Substitutions in a nanobody against a DUF952 domain-containing protein

Target, a DUF952 domain-containing protein from Anaerolineae: MNIYHIVTAGTWREALEYGTYNADTLKNEGFIHCCTLTQIAGVKEMWFKGISDLLQLEIDPQLLSSDLKYEDSHQTGELFPHIYGPLNLDAVIKVTVCE

Starting nanobody, numbered sequentially along the chain: EVQLLESGGGLVQPGGSLRLSCAASGRTFSVMSMGWFRQAPGKGREFVATIDRFGDDTYYGDSVKGRFTISRDNSKNTAYLQMNSLRAEDTAVYYCAAVAYHRTPDSVTVLPLYWGQGTQVTVSS

Folding the sequences together gives this model.
């Protein structure tokens, strides 16, 4: 089952320049926050409200070089996919503009 | 730094053909969707075509559909635009772009991430 991550266009350009995506949370929390298809709308509302130029990264977990764990780090009662390490860009199979 | 460089523009007679190339620097070409845009004198940039990172999904503007073909070769870090049956109204500066896009059957929203410098195409007898 594919997982998703929301970034700004600016952040995605930085990843393209660097060659991997290293979210700030990787440094601060040890993992990258992702979501499932059904979780996307809630994540956008909670964390990205009022932000323009958002991109949705669709990630194939079978292509990840870093470990993937489903965890409830925000005590929501719901498990979210977390990538424990840099996101290798070839695992990002689709990049779309958020509506 | 990702840079895009177009080539293959020039002067061609109506009904003729040209093939544009867009060479990308860096290692991330194969992760990016690509697009072509054009700008005629006194007009804004017009969407021409997009292609996904795999080369599987293409989308064309109505004015070029059936005449132009977008393609890519990830081993050469290059996107292409084959332009056939050229008309005077195809005269423009053509720009390649690395893009993110979202489409429905009826429309496309395109967000350019990087732009090339452009190459002139002139269709004149």
């Amino acid at each position: 089952m594919n997982i998703y991550h929301i970034v700004t266009a600016g952040t995605w350009r930085e990843a393209l320049e660097y060659g991997t995506y290293n979210a700030d949370t990787l440094k601060n929390e040890g993992f990258i926050h992702c979501c499932t298809l059904t979780q996307i709308a809630g994540v956008k509302e909670m964390w990205f409200k009022g932000i323009s130029d958002l991109l949705q990264l669709e990630i194939d977990p079978q292509l990840l070089s870093s470990d993937l764990k489903y965890e409830d780090s925000h005590q929501t009662g719901e498990l979210f996919p977390h990538i424990y390490g840099p996101l290798n860009l070839d695992a990002v199979i689709k990049v779309t503009v958020c509506e | 730094e990702v840079q895009l460089l177009e080539s293959g523009g020039g002067l061609v007679q109506p009904g003729g053909s040209l093939r544009l190339s867009c060479a990308a620097s860096g290692r991330t070409f194969s992760v990016m969707s690509m697009g072509w845009f054009r700008q005629a004198p006194g007009k804004g940039r017009e969407f021409v075509a997009t292609i996904d990172r795999f080369g599987d999904d293409t989308y064309y503007g109505d004015s070029v559909k059936g005449r132009f073909t977008i393609s890519r070769d990830n081993s050469k870090n290059t996107a292409y635009l084959q332009m056939n049956s050229l008309r005077a109204e195809d005269t423009a500066v053509y720009y390649c772009a690395a893009v993110a896009y979202h489409r429905t059957p009826d429309s496309v929203t395109v967000l350019p991430l990087y732009w090339g410098q452009g190459t002139q195409v002139t269709v004149s007898s």

All structures and binding effects described here are computed, not measured.

Step 1. R103->K in CDR3 is predicted to bind much worse than the starting design, which remains the parent. Nanobody R103 has no lasting contact with the target, and lysine keeps its positive charge, yet the variant cannot be placed reliably. The contacts do not explain this.

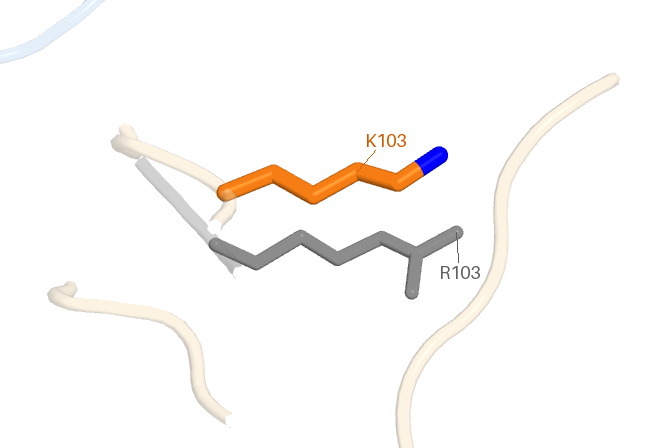
R103->K, with no target residue near enough to draw; in the close-ups, old side chains are gray, new ones orange and target residues blue. These views use one predicted model apiece and draw its polar contacts as dashes; the text follows the consensus of the predictions, so the two can differ.

Step 2. Together, R53->F in CDR2 and L111->M in CDR3 are predicted to diminish binding sharply. Nanobody R53 hydrogen-bonds to the backbone of target V92 and rests against I93, while L111 only grazes target A9, D53, L55 and V97. The variant has no dependable binding position. A phenylalanine side chain cannot make that hydrogen bond, a plausible cause, though methionine may share the blame. The parent stays.

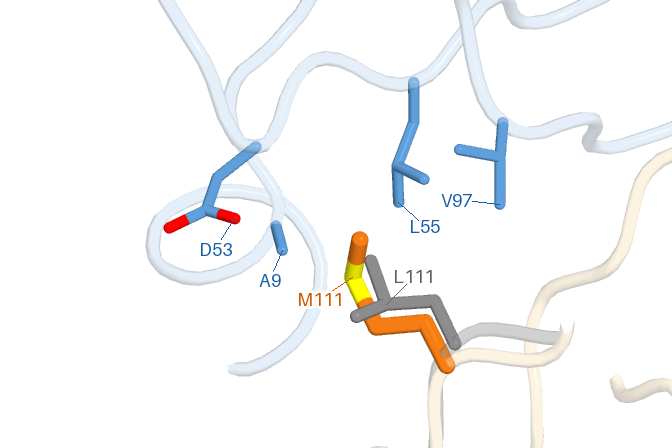
L111->M beside target A9, D53, L55 and V97.

Step 3. With T28->E in CDR1, the nanobody is predicted to bind worse and is set aside. T28 lies against target L16 and hydrogen-bonds to its backbone. The variant's placement is uncertain, but a longer, charged side chain probably suits this close contact poorly.

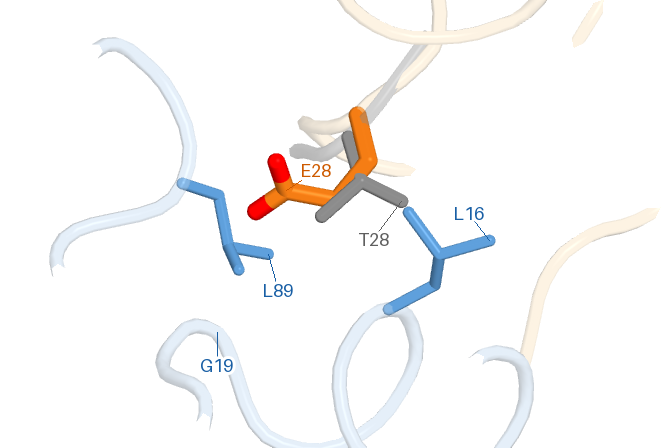
T28->E near target L16, G19 and L89.

Step 4. The CDR3 pair A100->Y and T109->W is predicted to bind far worse. In the parent, A100 sits against target L55 and T109 brushes target V97. Both substitutions add large rings, and no clear complex emerges. Crowding is a reasonable guess, although it cannot be assigned to either site. Neither is kept.

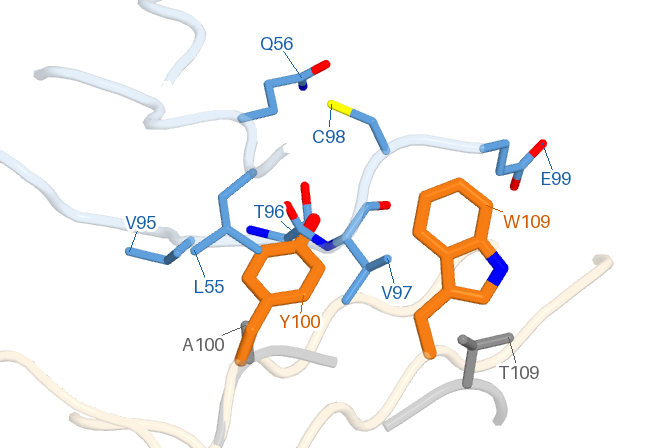
A100->Y and T109->W, overlaid on the parent's pose, with target L55, Q56 and V95 through E99.

Step 5. Combining Y101->F and Y114->A in CDR3 is predicted to diminish binding greatly, so the parent is unchanged. Nanobody Y101 lightly touches target V95, T96 and V97. Y114 does more: it lies against target R13 and E17 and hydrogen-bonds to E17 and the R13 backbone. The variant finds no reliable position. Losing the Y114 ring and hydroxyl is the obvious suspect, but Y101->F could contribute too.

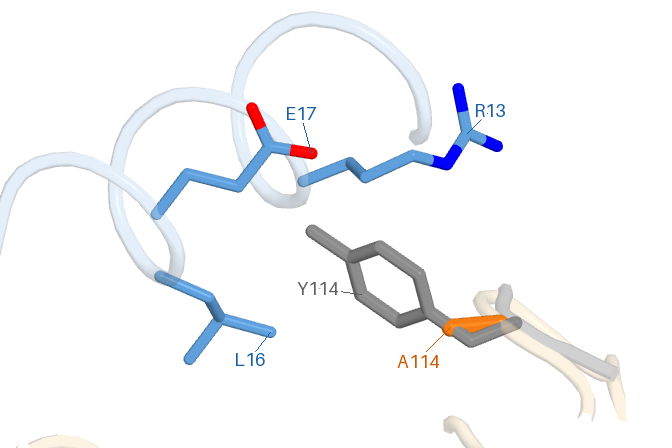
Y114->A beside target R13, L16 and E17.

Step 6. H102->S with R103->K, both in CDR3, is predicted to boost binding, and the pair becomes the parent. H102 touches and hydrogen-bonds to target E99, whereas S102 hydrogen-bonds to the backbone of target V97. K103 makes no lasting contact. Since R103->K alone fares badly in step 1, serine appears to make the difference, perhaps by tying the loop to the target's strand. Whether serine would help without lysine is untested.

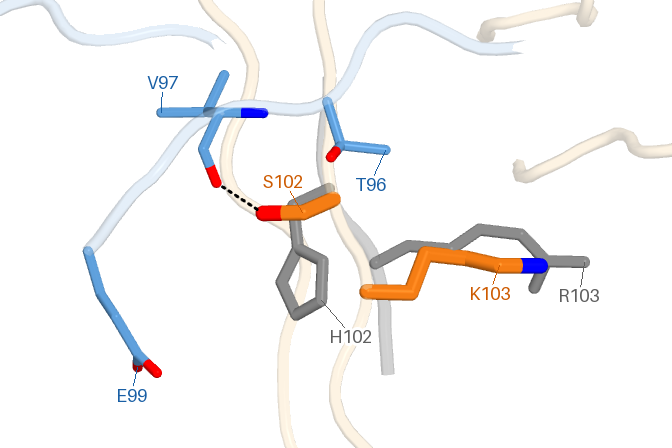
H102->S and R103->K with target T96, V97 and E99.

Step 7. The substitutions S102->M and T109->W are predicted to bind much worse and are dropped. In this parent, S102 hydrogen-bonds to the target V97 backbone and T109 rests against the same residue. The variant cannot be positioned with confidence. Methionine removes the hydroxyl and tryptophan adds bulk, so either could disturb the fit around V97. T109->W also features in step 4, again with a partner.

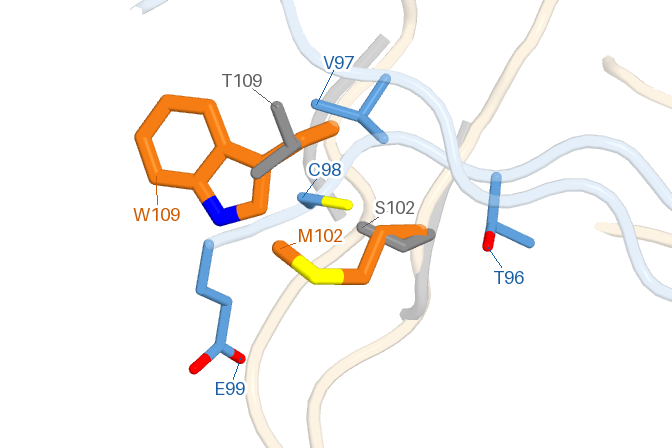
S102->M and T109->W near target T96, V97, C98 and E99.

Step 8. Changing CDR2 with R53->Y and F54->L is predicted to diminish binding severely. Both original residues contact target I93, and R53 also hydrogen-bonds to the target V92 backbone. No trustworthy complex results. Tyrosine may not reproduce arginine's reach and bonding geometry, and leucine offers less surface than phenylalanine, but the effects cannot be separated. The parent stands.

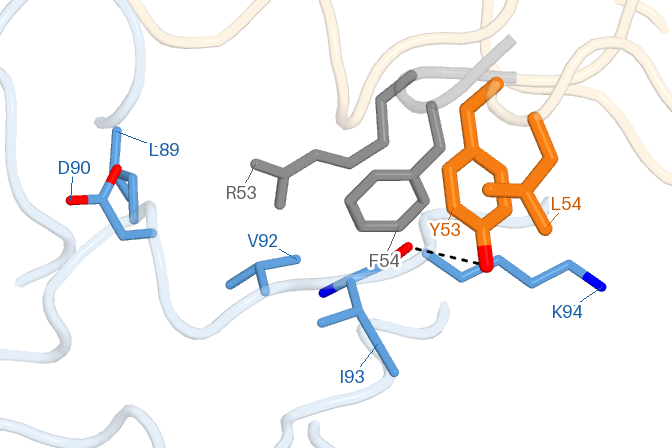
R53->Y and F54->L with target L89, D90, V92, I93 and K94.

Step 9. F54->I on its own is predicted to bind far worse and is not carried forward. Nanobody F54 lies against target I93, while I54 keeps no consistent contact. Both are hydrophobic, so shape is the likely issue: the shorter, branched isoleucine seems unable to stand in for the broad ring.

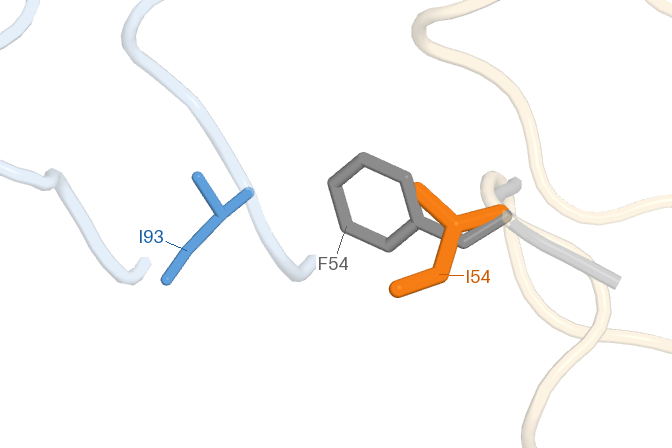
F54->I beside target I93.

Step 10. With S102->R and P105->E in CDR3, the nanobody is predicted to bind better and becomes the new parent. R102 retains a hydrogen bond to the target V97 backbone, lies along target T96, V97 and E99, and forms a salt bridge with E99. A long, positively charged side chain plausibly suits this acidic end of the target. Position 105 has no lasting contact before or after, but replacing proline can alter a loop, so arginine cannot take sole credit.

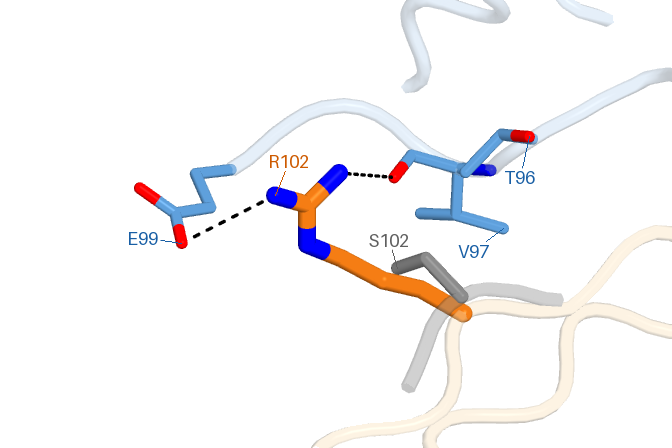
S102->R with target T96, V97 and E99.

Step 11. M32->D in CDR1 plus L111->K in CDR3 is predicted to diminish binding by a wide margin. M32 rests against target L16, and L111 skims target A9, D53, L55 and V97. The variant's placement is unreliable. Both substitutions bring charge to largely nonpolar surroundings, where shedding water is probably costly. Neither enters the parent.

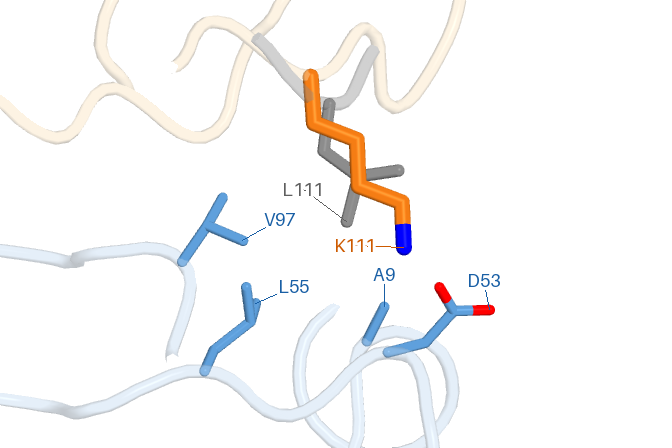
L111->K, overlaid on the parent's pose, near target A9, D53, L55 and V97.

Step 12. A nanobody carrying V31->G in CDR1 and F54->L in CDR2 is predicted to bind much worse. V31 nestles against target W12 and L89, and F54 against target I93. Glycine removes one side chain and leucine shrinks the other, leaving no well-defined complex. Lost hydrophobic contact at either site could account for this, and the parent is retained.

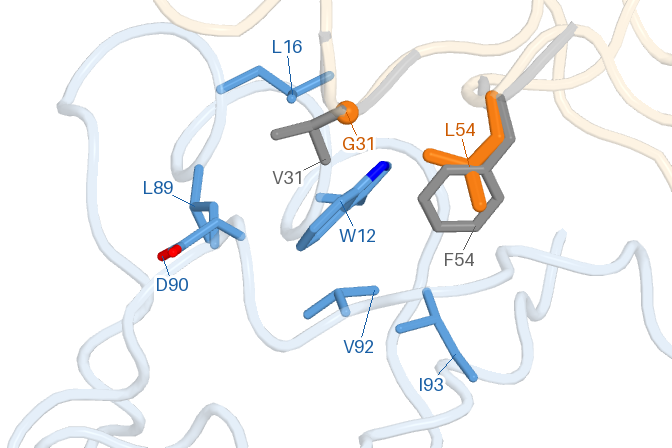
V31->G and F54->L, overlaid on the parent's pose, with target W12, L16, L89, D90, V92 and I93.

Step 13. The pairing of T28->Q and T109->Q is predicted to diminish binding strongly and is discarded. T28 has its close contact and hydrogen bond with target L16, while T109 just reaches target V97. The variant has no secure placement. Glutamine is uncharged but about as long as the glutamate of step 3, hinting that length matters at position 28, though Q109 clouds the comparison.

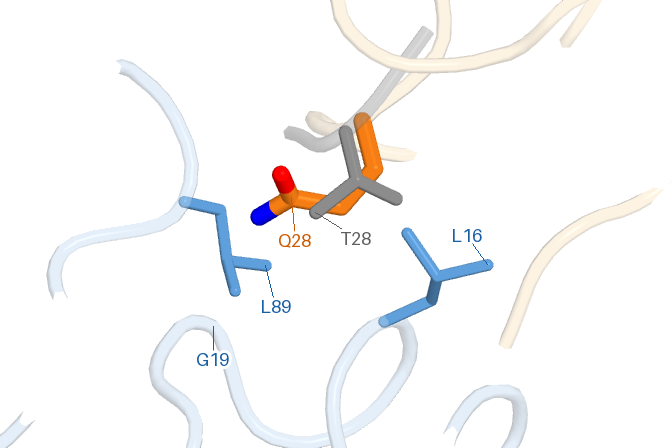
T28->Q near target L16, G19 and L89.

Step 14. T28->S is predicted to boost binding and joins the parent. Serine keeps both the contact with target L16 and the hydrogen bond to its backbone, and neighboring nanobody R27 gains contact with target Y18. Dropping threonine's methyl group may let CDR1 settle closer. Taken with steps 3 and 13, this suggests a preference for a small hydroxyl side chain here.

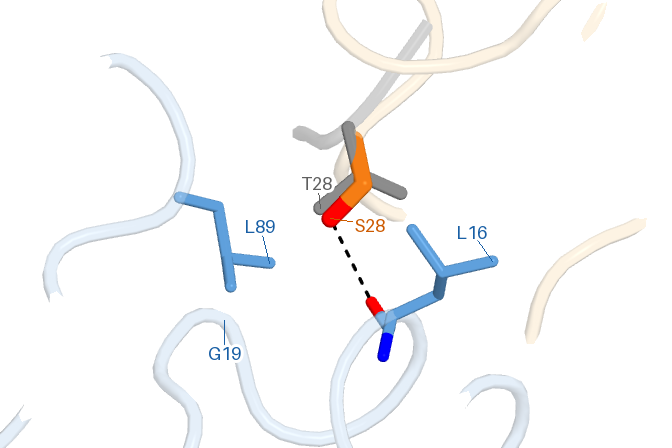
T28->S near target L16, G19 and L89.

Step 15. R27->I in CDR1 with Y101->F in CDR3 is predicted to bind far worse, leaving the parent in place. R27 lies against target Y18 and hydrogen-bonds to its backbone, whereas I27 touches target L16 instead. Y101 shares a backbone-to-backbone hydrogen bond with target V97, but F101 only grazes V95, T96 and V97. Nanobody S28 also loses its hold on L16, and framework V2 its backbone hydrogen bond to target E17. The interface seems to loosen at both loops, with neither substitution isolated as the cause.

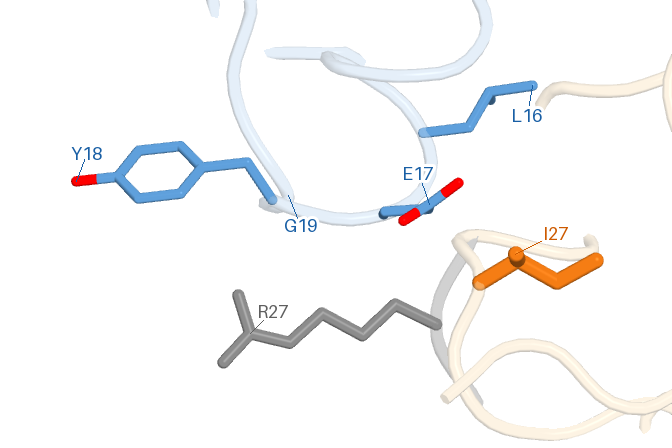
R27->I with target L16, E17, Y18 and G19.

Step 16. The single substitution R102->L is predicted to diminish binding greatly and is not kept. In the parent, R102 runs along target T96, V97 and E99 and hydrogen-bonds to the V97 backbone. With leucine, the complex becomes uncertain. Histidine, serine and arginine all make hydrogen bonds here, which the side chains of leucine and methionine are ill equipped to do, so the site appears to need polarity more than a particular size.

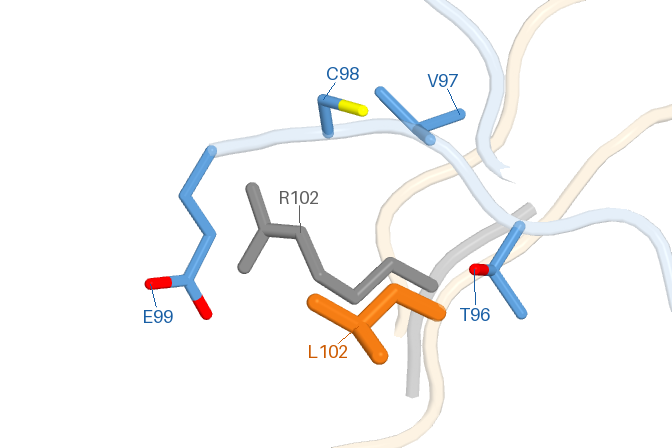
R102->L beside target T96, V97, C98 and E99.

Step 17. R27->L and V31->G, both in CDR1, are predicted to bind much worse than the parent and are rejected. Leucine cannot supply the side-chain hydrogen bonding that R27 offers the target Y18 backbone, and glycine gives up the V31 contact with target W12 and L89. No reliable complex is found. Either loss could matter, as neither substitution is tried alone.

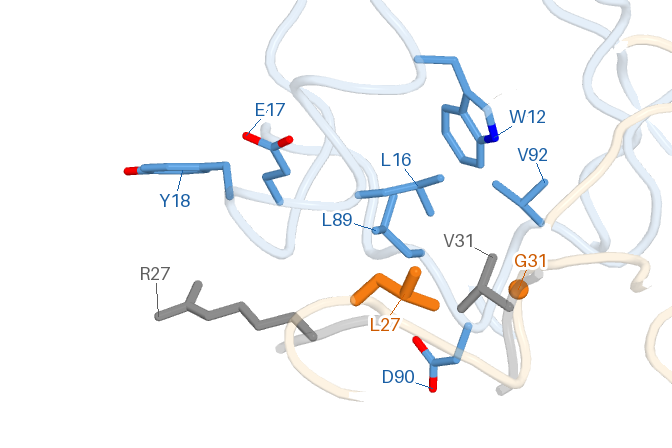
R27->L and V31->G with target W12, L16, E17, Y18, L89, D90 and V92.

The best design is the one from step 14. It differs from the start by T28->S, H102->R, R103->K and P105->E, has a confidently modelled interface, and is predicted to bind far better than the starting nanobody.

Final sequence: EVQLLESGGGLVQPGGSLRLSCAASGRSFSVMSMGWFRQAPGKGREFVATIDRFGDDTYYGDSVKGRFTISRDNSKNTAYLQMNSLRAEDTAVYYCAAVAYRKTEDSVTVLPLYWGQGTQVTVSS

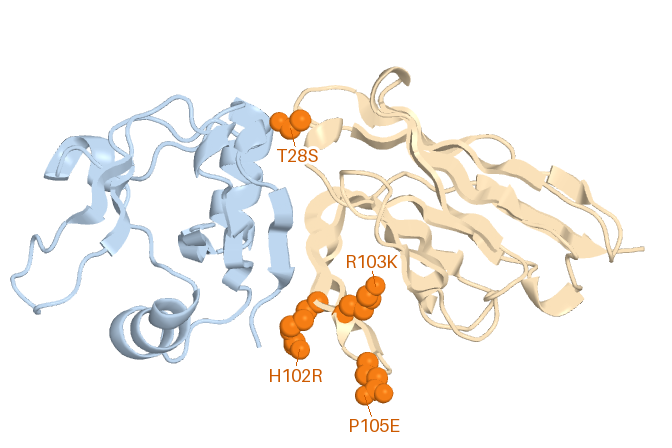
The final complex, with the target pale blue, the nanobody pale orange and the side chains that differ from the start as orange spheres.

For this target, the predictions favor hydrogen bonds to exposed backbone, backed by closely fitted hydrophobic contacts. Around target W12 to Y18, they favor a small hydroxyl residue at nanobody position 28, ideally serine, with R27 reaching target Y18. Nonpolar V31 covers target W12 and L89, and M32 meets L16. Nanobody Y114 lends its ring and hydroxyl to target R13 and E17, supported by L113 and V2.

At target I93, the predictions favor the aromatic ring of nanobody F54, with R53 hydrogen-bonding to the backbones of target D90 and V92. Toward the target's C-terminus, they favor a small A100 against target L55, Y101 paired with the V97 backbone, and a polar residue at nanobody position 102, best of all arginine in the company of K103 and E105.

Single substitutions argue against glutamate at nanobody position 28, isoleucine at 54 and leucine at 102, and against lysine at 103 while histidine remains at 102. Paired substitutions give less certain warnings against replacing R27, R53 or Y101, stripping V31 or Y114, adding charge at 32 or 111, and placing large rings at 100 or 109.